Client: My target is CutA, a divalent-cation tolerance protein from Candidatus Pantoea edessiphila, and my binder is a nanobody.

Target sequence: MSVIIVISTIPKQQADRIAKKLLESRLAACITLIPGVISYYFWDNKLQKTNEFQMLIKSDQINQERLLNLLREIHPYELPELLVIPIQYADEKYNVWLKECLTKIK

Starting nanobody: DVQLVESGGGVVQPGGSLRLSCVASGYSISTLALGWYRQAPGKEREKVAHINIYDDILYADSAKGRFTISRDESKNTVYLQMNSLRPEDTAAYYCRAYNVDSLRIYWGQGTLVTVSS

Structure prediction before any mutation:
Amino acid sequence: MSVIIVISTIPKQQADRIAKKLLESRLAACITLIPGVISYYFWDNKLQKTNEFQMLIKSDQINQERLLNLLREIHPYELPELLVIPIQYADEKYNVWLKECLTKIK
Amino acid sequence: DVQLVESGGGVVQPGGSLRLSCVASGYSISTLALGWYRQAPGKEREKVAHINIYDDILYADSAKGRFTISRDESKNTVYLQMNSLRPEDTAAYYCRAYNVDSLRIYWGQGTLVTVSS
Repeated sequence: MSVIIVISTIPKQQADRIAKKLLESRLAACITLIPGVISYYFWDNKLQKTNEFQMLIKSDQINQERLLNLLREIHPYELPELLVIPIQYADEKYNVWLKECLTKIK
Repeated sequence: DVQLVESGGGVVQPGGSLRLSCVASGYSISTLALGWYRQAPGKEREKVAHINIYDDILYADSAKGRFTISRDESKNTVYLQMNSLRPEDTAAYYCRAYNVDSLRIYWGQGTLVTVSS
């Protein structure tokens, strides 16, 4: 069993409805939104400072590719932050709950 | 499940305009992420424009300022208005839909655009 967290930043305005769509797809078991995130980066050789929400998306390796594909299609950014963290350990009861939340896509 | 039919391609002079249409059937475009792609001879297929289910629009750098993607839900149609066409825009143009519920990708058959001087 391989639990993952997908990390993606998102504008405040779209965070709630994208989180709901991800849950409805059954490709994620839980989405935690962290408000008040500030991102610094260069884009087109210009320094950017962006206020965002940080999404922490709890899922598993079985659903990883479909989850990432859905995010790419509904995310407002052209180059969204889409990072996958494999989880070293998850409690057995949490794993059971997570699997029950997720569905296999044919 | 979803069928996509493109139209509106043709031959135009440099600086001219074309409007491509892609009619979807079998599913409402309100729940589709829609895009236009193109493939020139000897090149890989590339994204030109994308509109998601929330109306966020993205353009490739080569299309910005010249092309406009839009959709009309009443006609179940997505459009690509192409202005200020250049010979480099010559390609087969394909409509693509991603169904956010079924997680499936659908392609149209393509429509040819030729920009010749």

What is the site like?

Consultant: It includes the target's helical residues R17, K21, L70, E73 and I74 and a loop from H75 to E78, so it mixes charged and hydrophobic surface. Numbering is sequential along each chain, without an antibody scheme. All structures and binding effects here come from a prediction model, not from laboratory measurement. Each step is compared with the template, the best design so far.

Client: What about I to Y at position 53 and D to N at position 56, in CDR2?

Consultant: Predicted affinity decreases. Y53 packs against the target's I74 and forms a backbone hydrogen bond with E73, while N56 bonds to the backbone of P76. But the binder's N52 switches its hydrogen bond from target I74 to H75, and H50 and L58 lose some packing. That rearrangement may cost more than it gains.

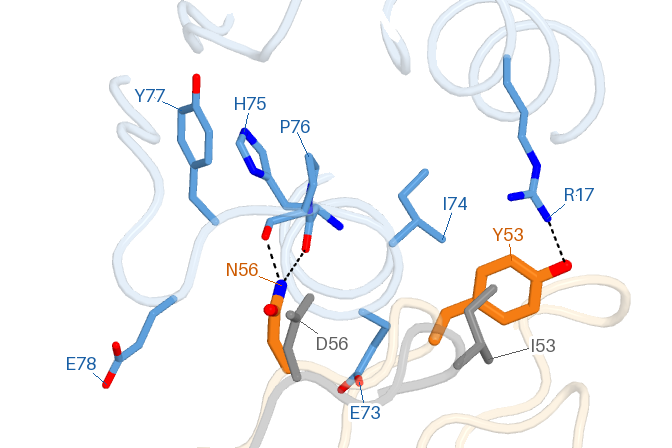
I to Y at position 53 and D to N at position 56 near target E73, I74 and P76, with the old binder overlaid on the new pose (old side chains gray, new orange, target blue). The close-ups each come from a single predicted structure, whose polar contacts are dashed; the text counts only contacts that most of the models share.

Client: And Y to F at position 98 with V to I at position 100, in CDR3?

Consultant: Computed binding stays about level, so the template stands. F98 keeps tyrosine's contacts with the target's L70 and E73 and adds N69. I100 meets target K21 and L70, just as valine does.

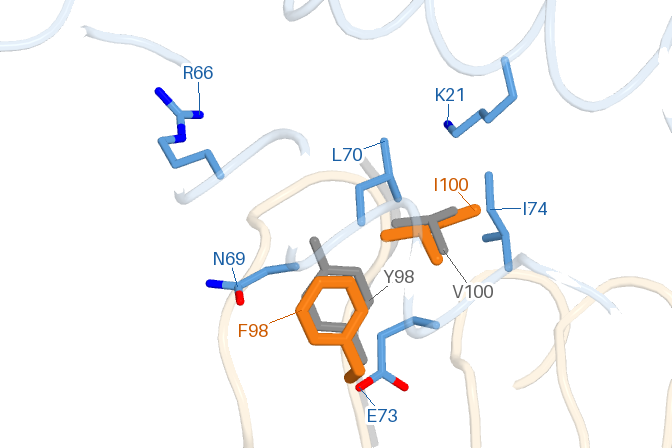
Y to F at position 98 and V to I at position 100, with target K21, N69, L70 and E73.

Client: Y to V at position 54, in CDR2, plus L to R at position 103, in CDR3?

Consultant: That is predicted to bind far worse, with no reliable placement. In the template, Y54 rests on the target's R17, and L103 on L27, R66 and L70. Valine may be too short, and arginine brings positive charge near target R66; either could be responsible.

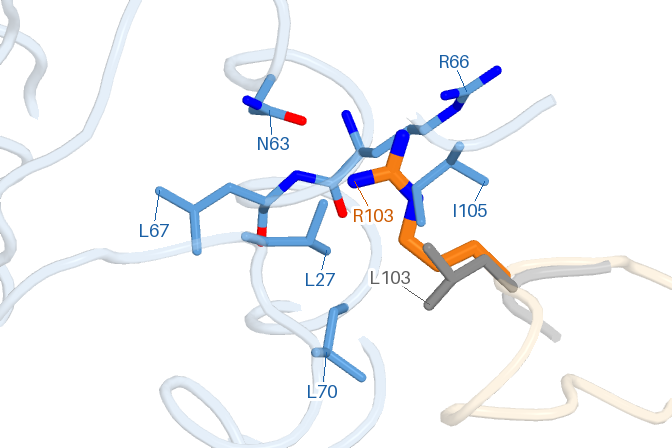
L to R at position 103, overlaid on the earlier pose, near target L27, R66 and L70.

Client: What does Y to F at position 98 do alone?

Consultant: Predicted affinity increases, and this becomes the template. Without its hydroxyl, the ring touches the target's N69 as well as L70 and E73, and presumably sits more comfortably there. By implication, I100 cancels this benefit in the earlier pairing.

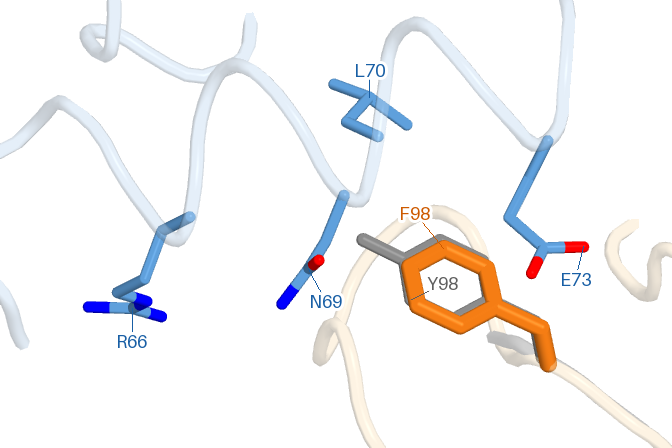
Y to F at position 98 beside target N69, L70 and E73.

Client: Next, L to I at position 58, in CDR2, and V to T at position 100?

Consultant: Computed binding goes up, and both replacements carry forward. T100 has valine's shape and still packs against the target's L70, but its hydroxyl now hydrogen-bonds to K21. I58 retains target E78 and lets go of Y77. The new bond is a plausible cause, though the pair shares the credit.

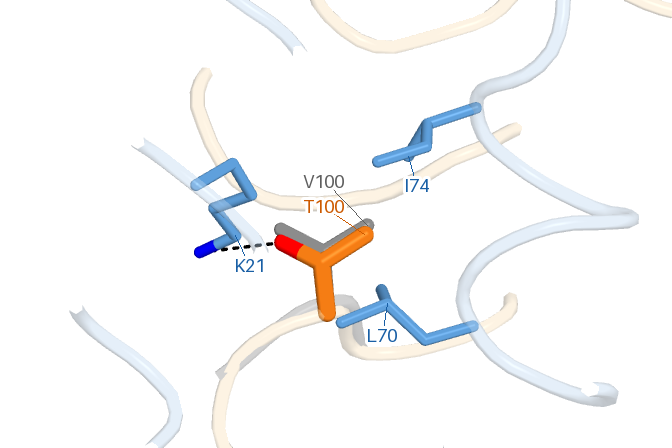
V to T at position 100 with target K21, L70 and I74.

Client: I to A at position 53?

Consultant: The design is predicted to bind worse. In the current template I53 leans on the target's I74, whereas alanine makes no consistent contact. A methyl group seems too small to cover this hydrophobic spot.

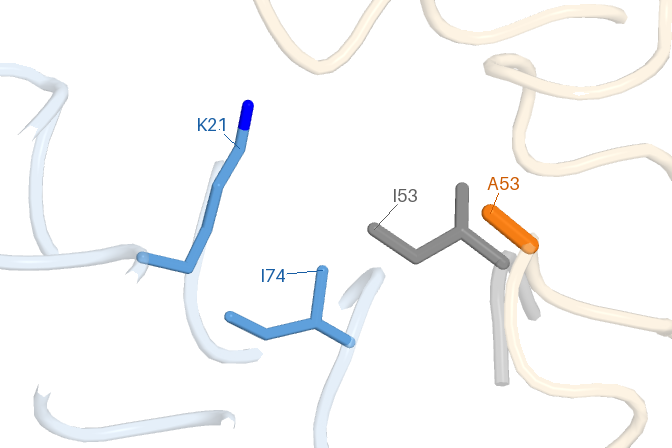
I to A at position 53 near target K21 and I74.

Client: F to W at position 98?

Consultant: Predicted affinity decreases sharply, and the model cannot place the binder with confidence. The double ring may be too bulky for the space F98 fills against the target's N69, L70 and E73.

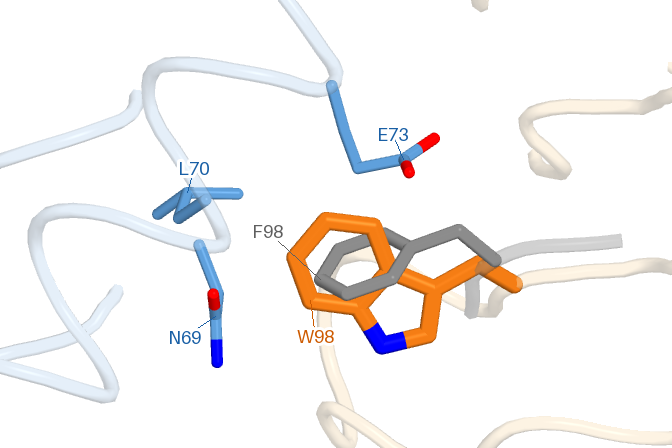
F to W at position 98 with target N69, L70 and E73.

Client: How about R to Q at position 96, in CDR3?

Consultant: Computed binding goes down. R96 forms a salt bridge with the target's E73, while the shorter, neutral glutamine only grazes it. The charge pairing appears to matter.

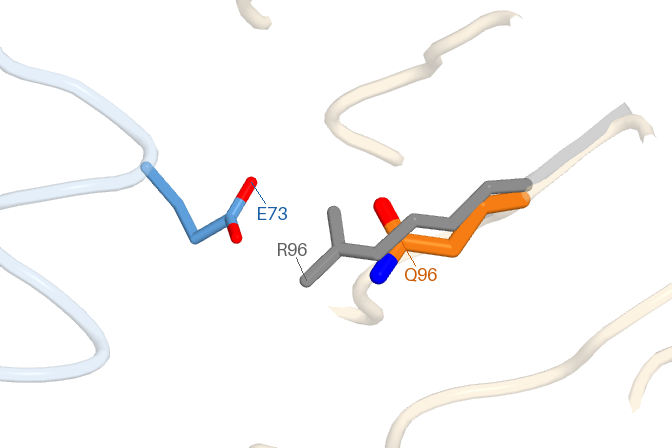
R to Q at position 96 opposite target E73.

Client: F to I at position 98?

Consultant: This is predicted to bind much worse, and no dependable pose emerges. Isoleucine is hydrophobic too, but its branched shape probably cannot reproduce the flat ring's coverage of the target's N69, L70 and E73.

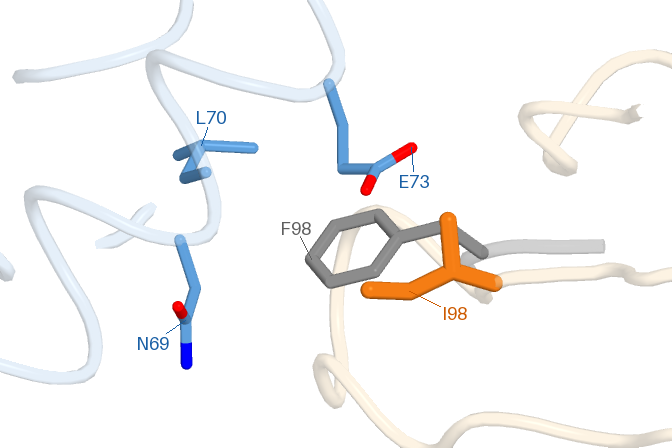
F to I at position 98 near target N69, L70 and E73.

Client: N to D at position 52, in CDR2?

Consultant: Predicted affinity decreases greatly, leaving the pose uncertain. N52 packs against the target's I74 and hydrogen-bonds to its backbone. Aspartate is similar in size, but lacks the amide hydrogen donor and puts negative charge near target E73, both likely drawbacks.

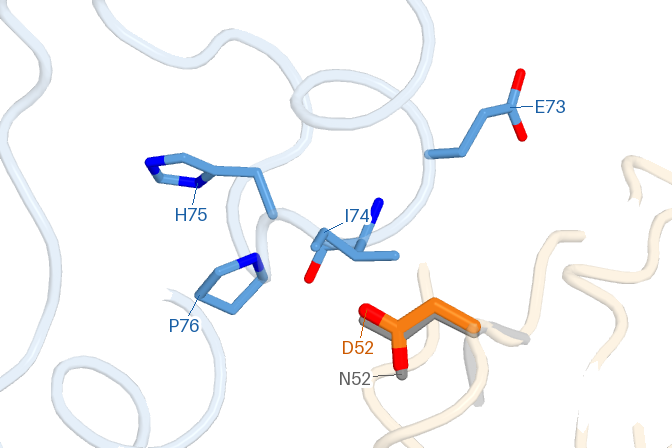
N to D at position 52, overlaid on the earlier pose, beside target E73, I74, H75 and P76.

Client: F to L at position 98?

Consultant: Computed binding goes down steeply. L98 keeps only the target's E73, losing N69 and L70, and the binder's L103 comes away from target L27. The ring may therefore also support neighbouring CDR3 packing.

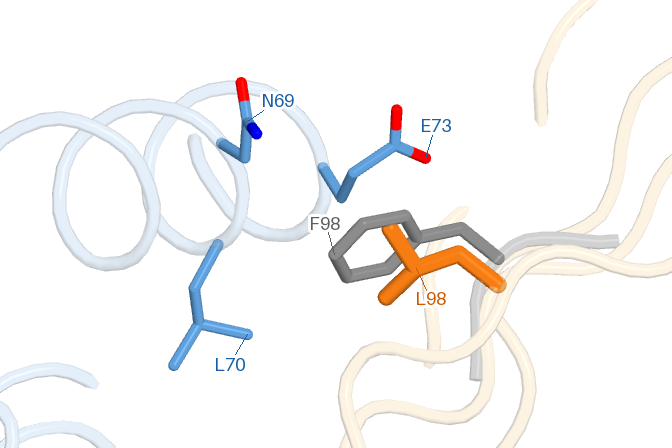
F to L at position 98 with target N69, L70 and E73.

Client: Y to N at position 54 together with Y to E at position 59, both in CDR2?

Consultant: The pair is predicted to bind far worse, without a trustworthy pose. The template's Y54 lies against the target's R17 and bonds to its backbone, a reach asparagine probably lacks. Y59 hardly meets target E78, but glutamate there could repel it. The two effects cannot be separated.

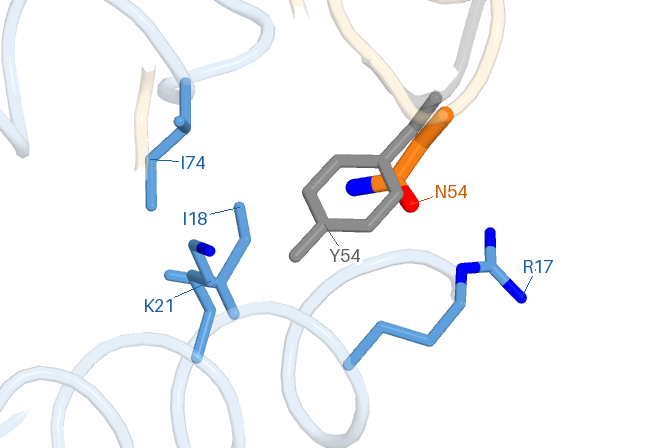
Y to N at position 54 near target R17, I18 and K21.

Client: Y to F at position 54, with S to T at position 102 in CDR3?

Consultant: Predicted affinity increases, and both enter the template. F54 gives up the hydrogen bond to the target's R17 backbone, but keeps the packing there and adds I18, which suits a nonpolar ring. Position 102 has no lasting target contact either way. That points toward F54, although an indirect contribution from T102 remains possible.

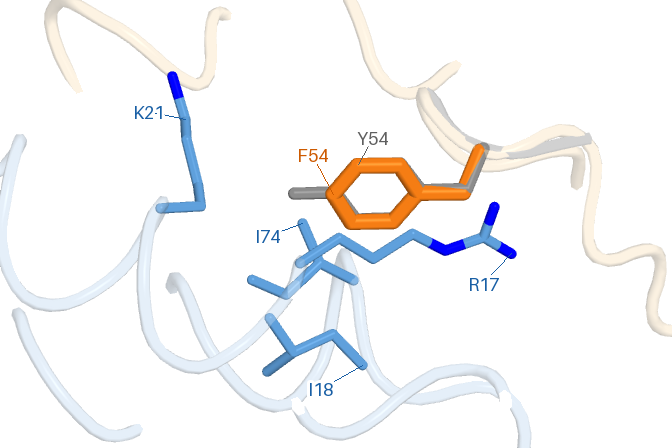
Y to F at position 54 with target R17, I18 and K21.

Client: D to Q at position 56 and F to L at position 98?

Consultant: Computed binding goes down a long way. In this template D56 hydrogen-bonds to the target's Q14, forms a salt bridge with R17 and touches P76; glutamine keeps all but the salt bridge. L98 again loses target N69 and L70. Since L98 alone causes a large drop, it may explain this one.

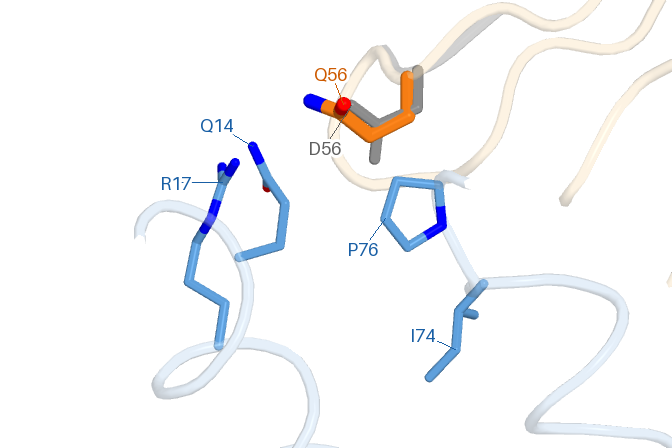
D to Q at position 56 near target Q14, R17 and P76.

Client: D to S at position 56 by itself?

Consultant: Predicted affinity is essentially unchanged, and the template keeps D56. Serine still hydrogen-bonds to the target's Q14 and contacts P76. The salt bridge with R17 disappears, so it seems dispensable when a small polar residue preserves the rest.

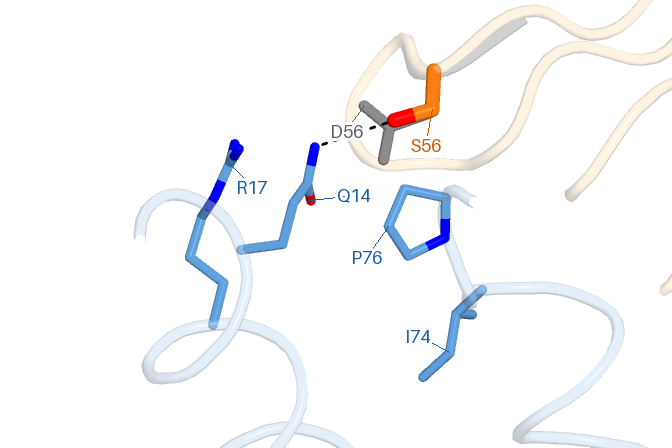
D to S at position 56 with target Q14, R17 and P76.

Client: D to M at position 56 plus F to N at position 98?

Consultant: That combination is predicted to bind much worse. M56 lies against the target's Q14 and P76 without polar bonds. N98 hydrogen-bonds to target E73 but abandons N69 and L70. The binder's A33 and T102 gain contacts with target E73 and R66, respectively, apparently too little to compensate. Losing the ring fits the other results at 98, though M56 may contribute.

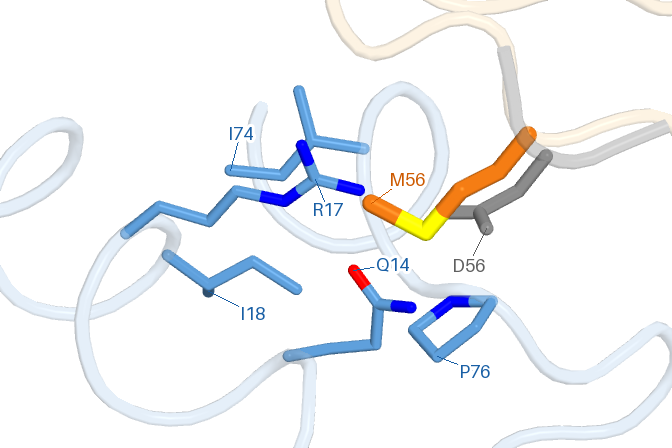
D to M at position 56 beside target Q14, R17 and P76.

Client: F to L at position 54 and Y to R at position 59?

Consultant: Predicted affinity decreases. L54 keeps the target's R17 and I18 and adds Q14, while R59, like tyrosine, only brushes E78. The binder's D56 loses its salt bridge, but serine at 56 suggests that is tolerable. The contacts do not clearly explain this decline.

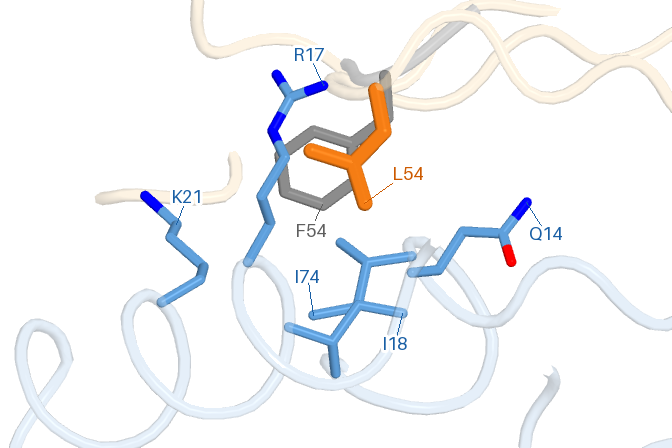
F to L at position 54 with target Q14, R17 and I18.

Client: F to Y at both positions 54 and 98?

Consultant: Computed binding goes down. Y54 still packs against the target's R17 and I18, but Y98 loses N69, and the binder's D56 loses its bridge to target R17. This agrees with the earlier preference for F98, leaving the cost of Y54 unresolved.

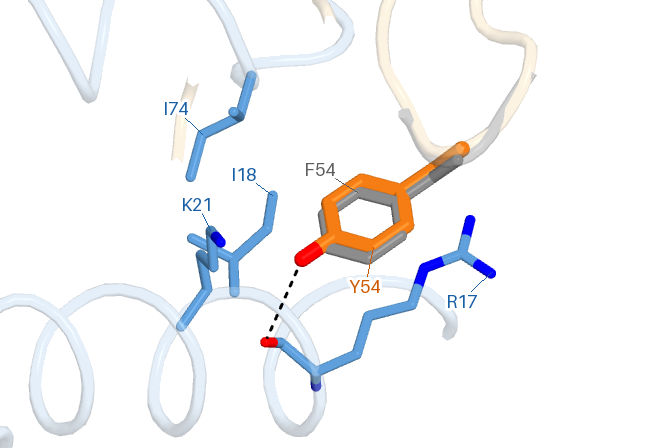
F to Y at position 54 near target R17, I18 and K21.

Client: A to S at position 33, in CDR1, and T to V at position 100?

Consultant: It is predicted to bind worse. Where alanine scarcely reaches the target's E73, S33 hydrogen-bonds to both its side chain and backbone. V100 packs against target K21 and L70 but cannot hydrogen-bond to the lysine. That loss may outweigh the gain, or S33 may carry its own cost.

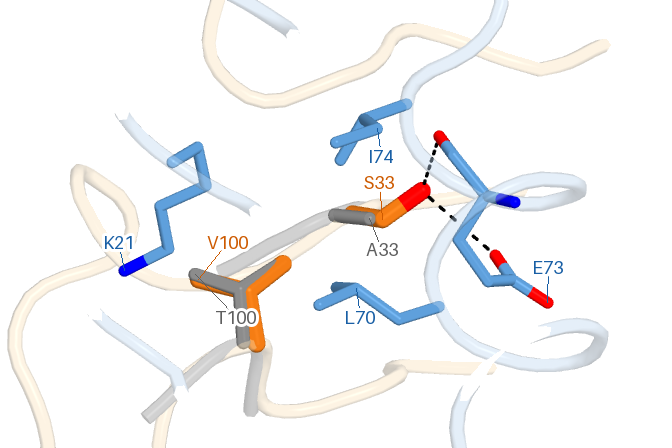
A to S at position 33 and T to V at position 100, with target K21, L70 and E73.

Client: Which design is best overall?

Consultant: The template carrying F54, I58, F98, T100 and T102. It is predicted to bind far better than the start, with moderate confidence in the modelled interface.

Final nanobody: DVQLVESGGGVVQPGGSLRLSCVASGYSISTLALGWYRQAPGKEREKVAHINIFDDIIYADSAKGRFTISRDESKNTVYLQMNSLRPEDTAAYYCRAFNTDTLRIYWGQGTLVTVSS

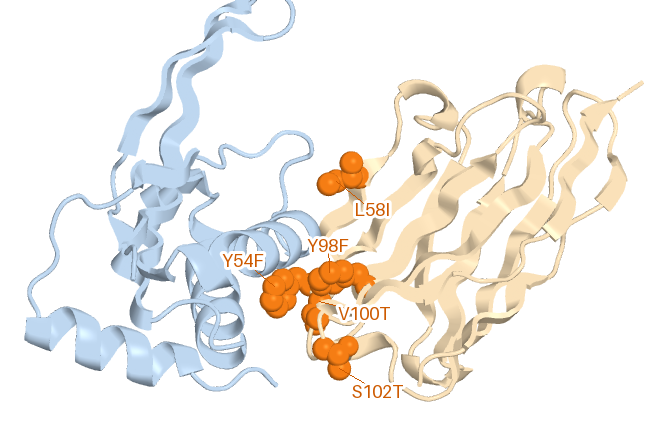
The final complex, with the target pale blue, the binder pale orange and side chains that differ from the start as orange spheres.

Client: So what does this target want from a binder?

Consultant: In CDR3, the predictions favor phenylalanine at 98, against the target's N69, L70 and E73. Tyrosine does less well, and tryptophan, isoleucine and leucine do far worse. They also favor positive R96 facing target E73 and, less certainly, small polar T100 facing K21. The binder's D101 pairs with that same lysine, H50 bonds to target E73, and L103 covers target L27, R66 and L70, though none is varied alone.

In CDR2, they favor neutral N52 at the backbone of the target's I74, hydrophobic I53 against its side chain, and probably phenylalanine at 54 over target R17 and I18. Aspartate or serine serves at 56, and I58 rests on target E78. The predictions argue against an acid at 52, trimming 53 to alanine, neutralizing 96 and, above all, giving up the single ring at 98.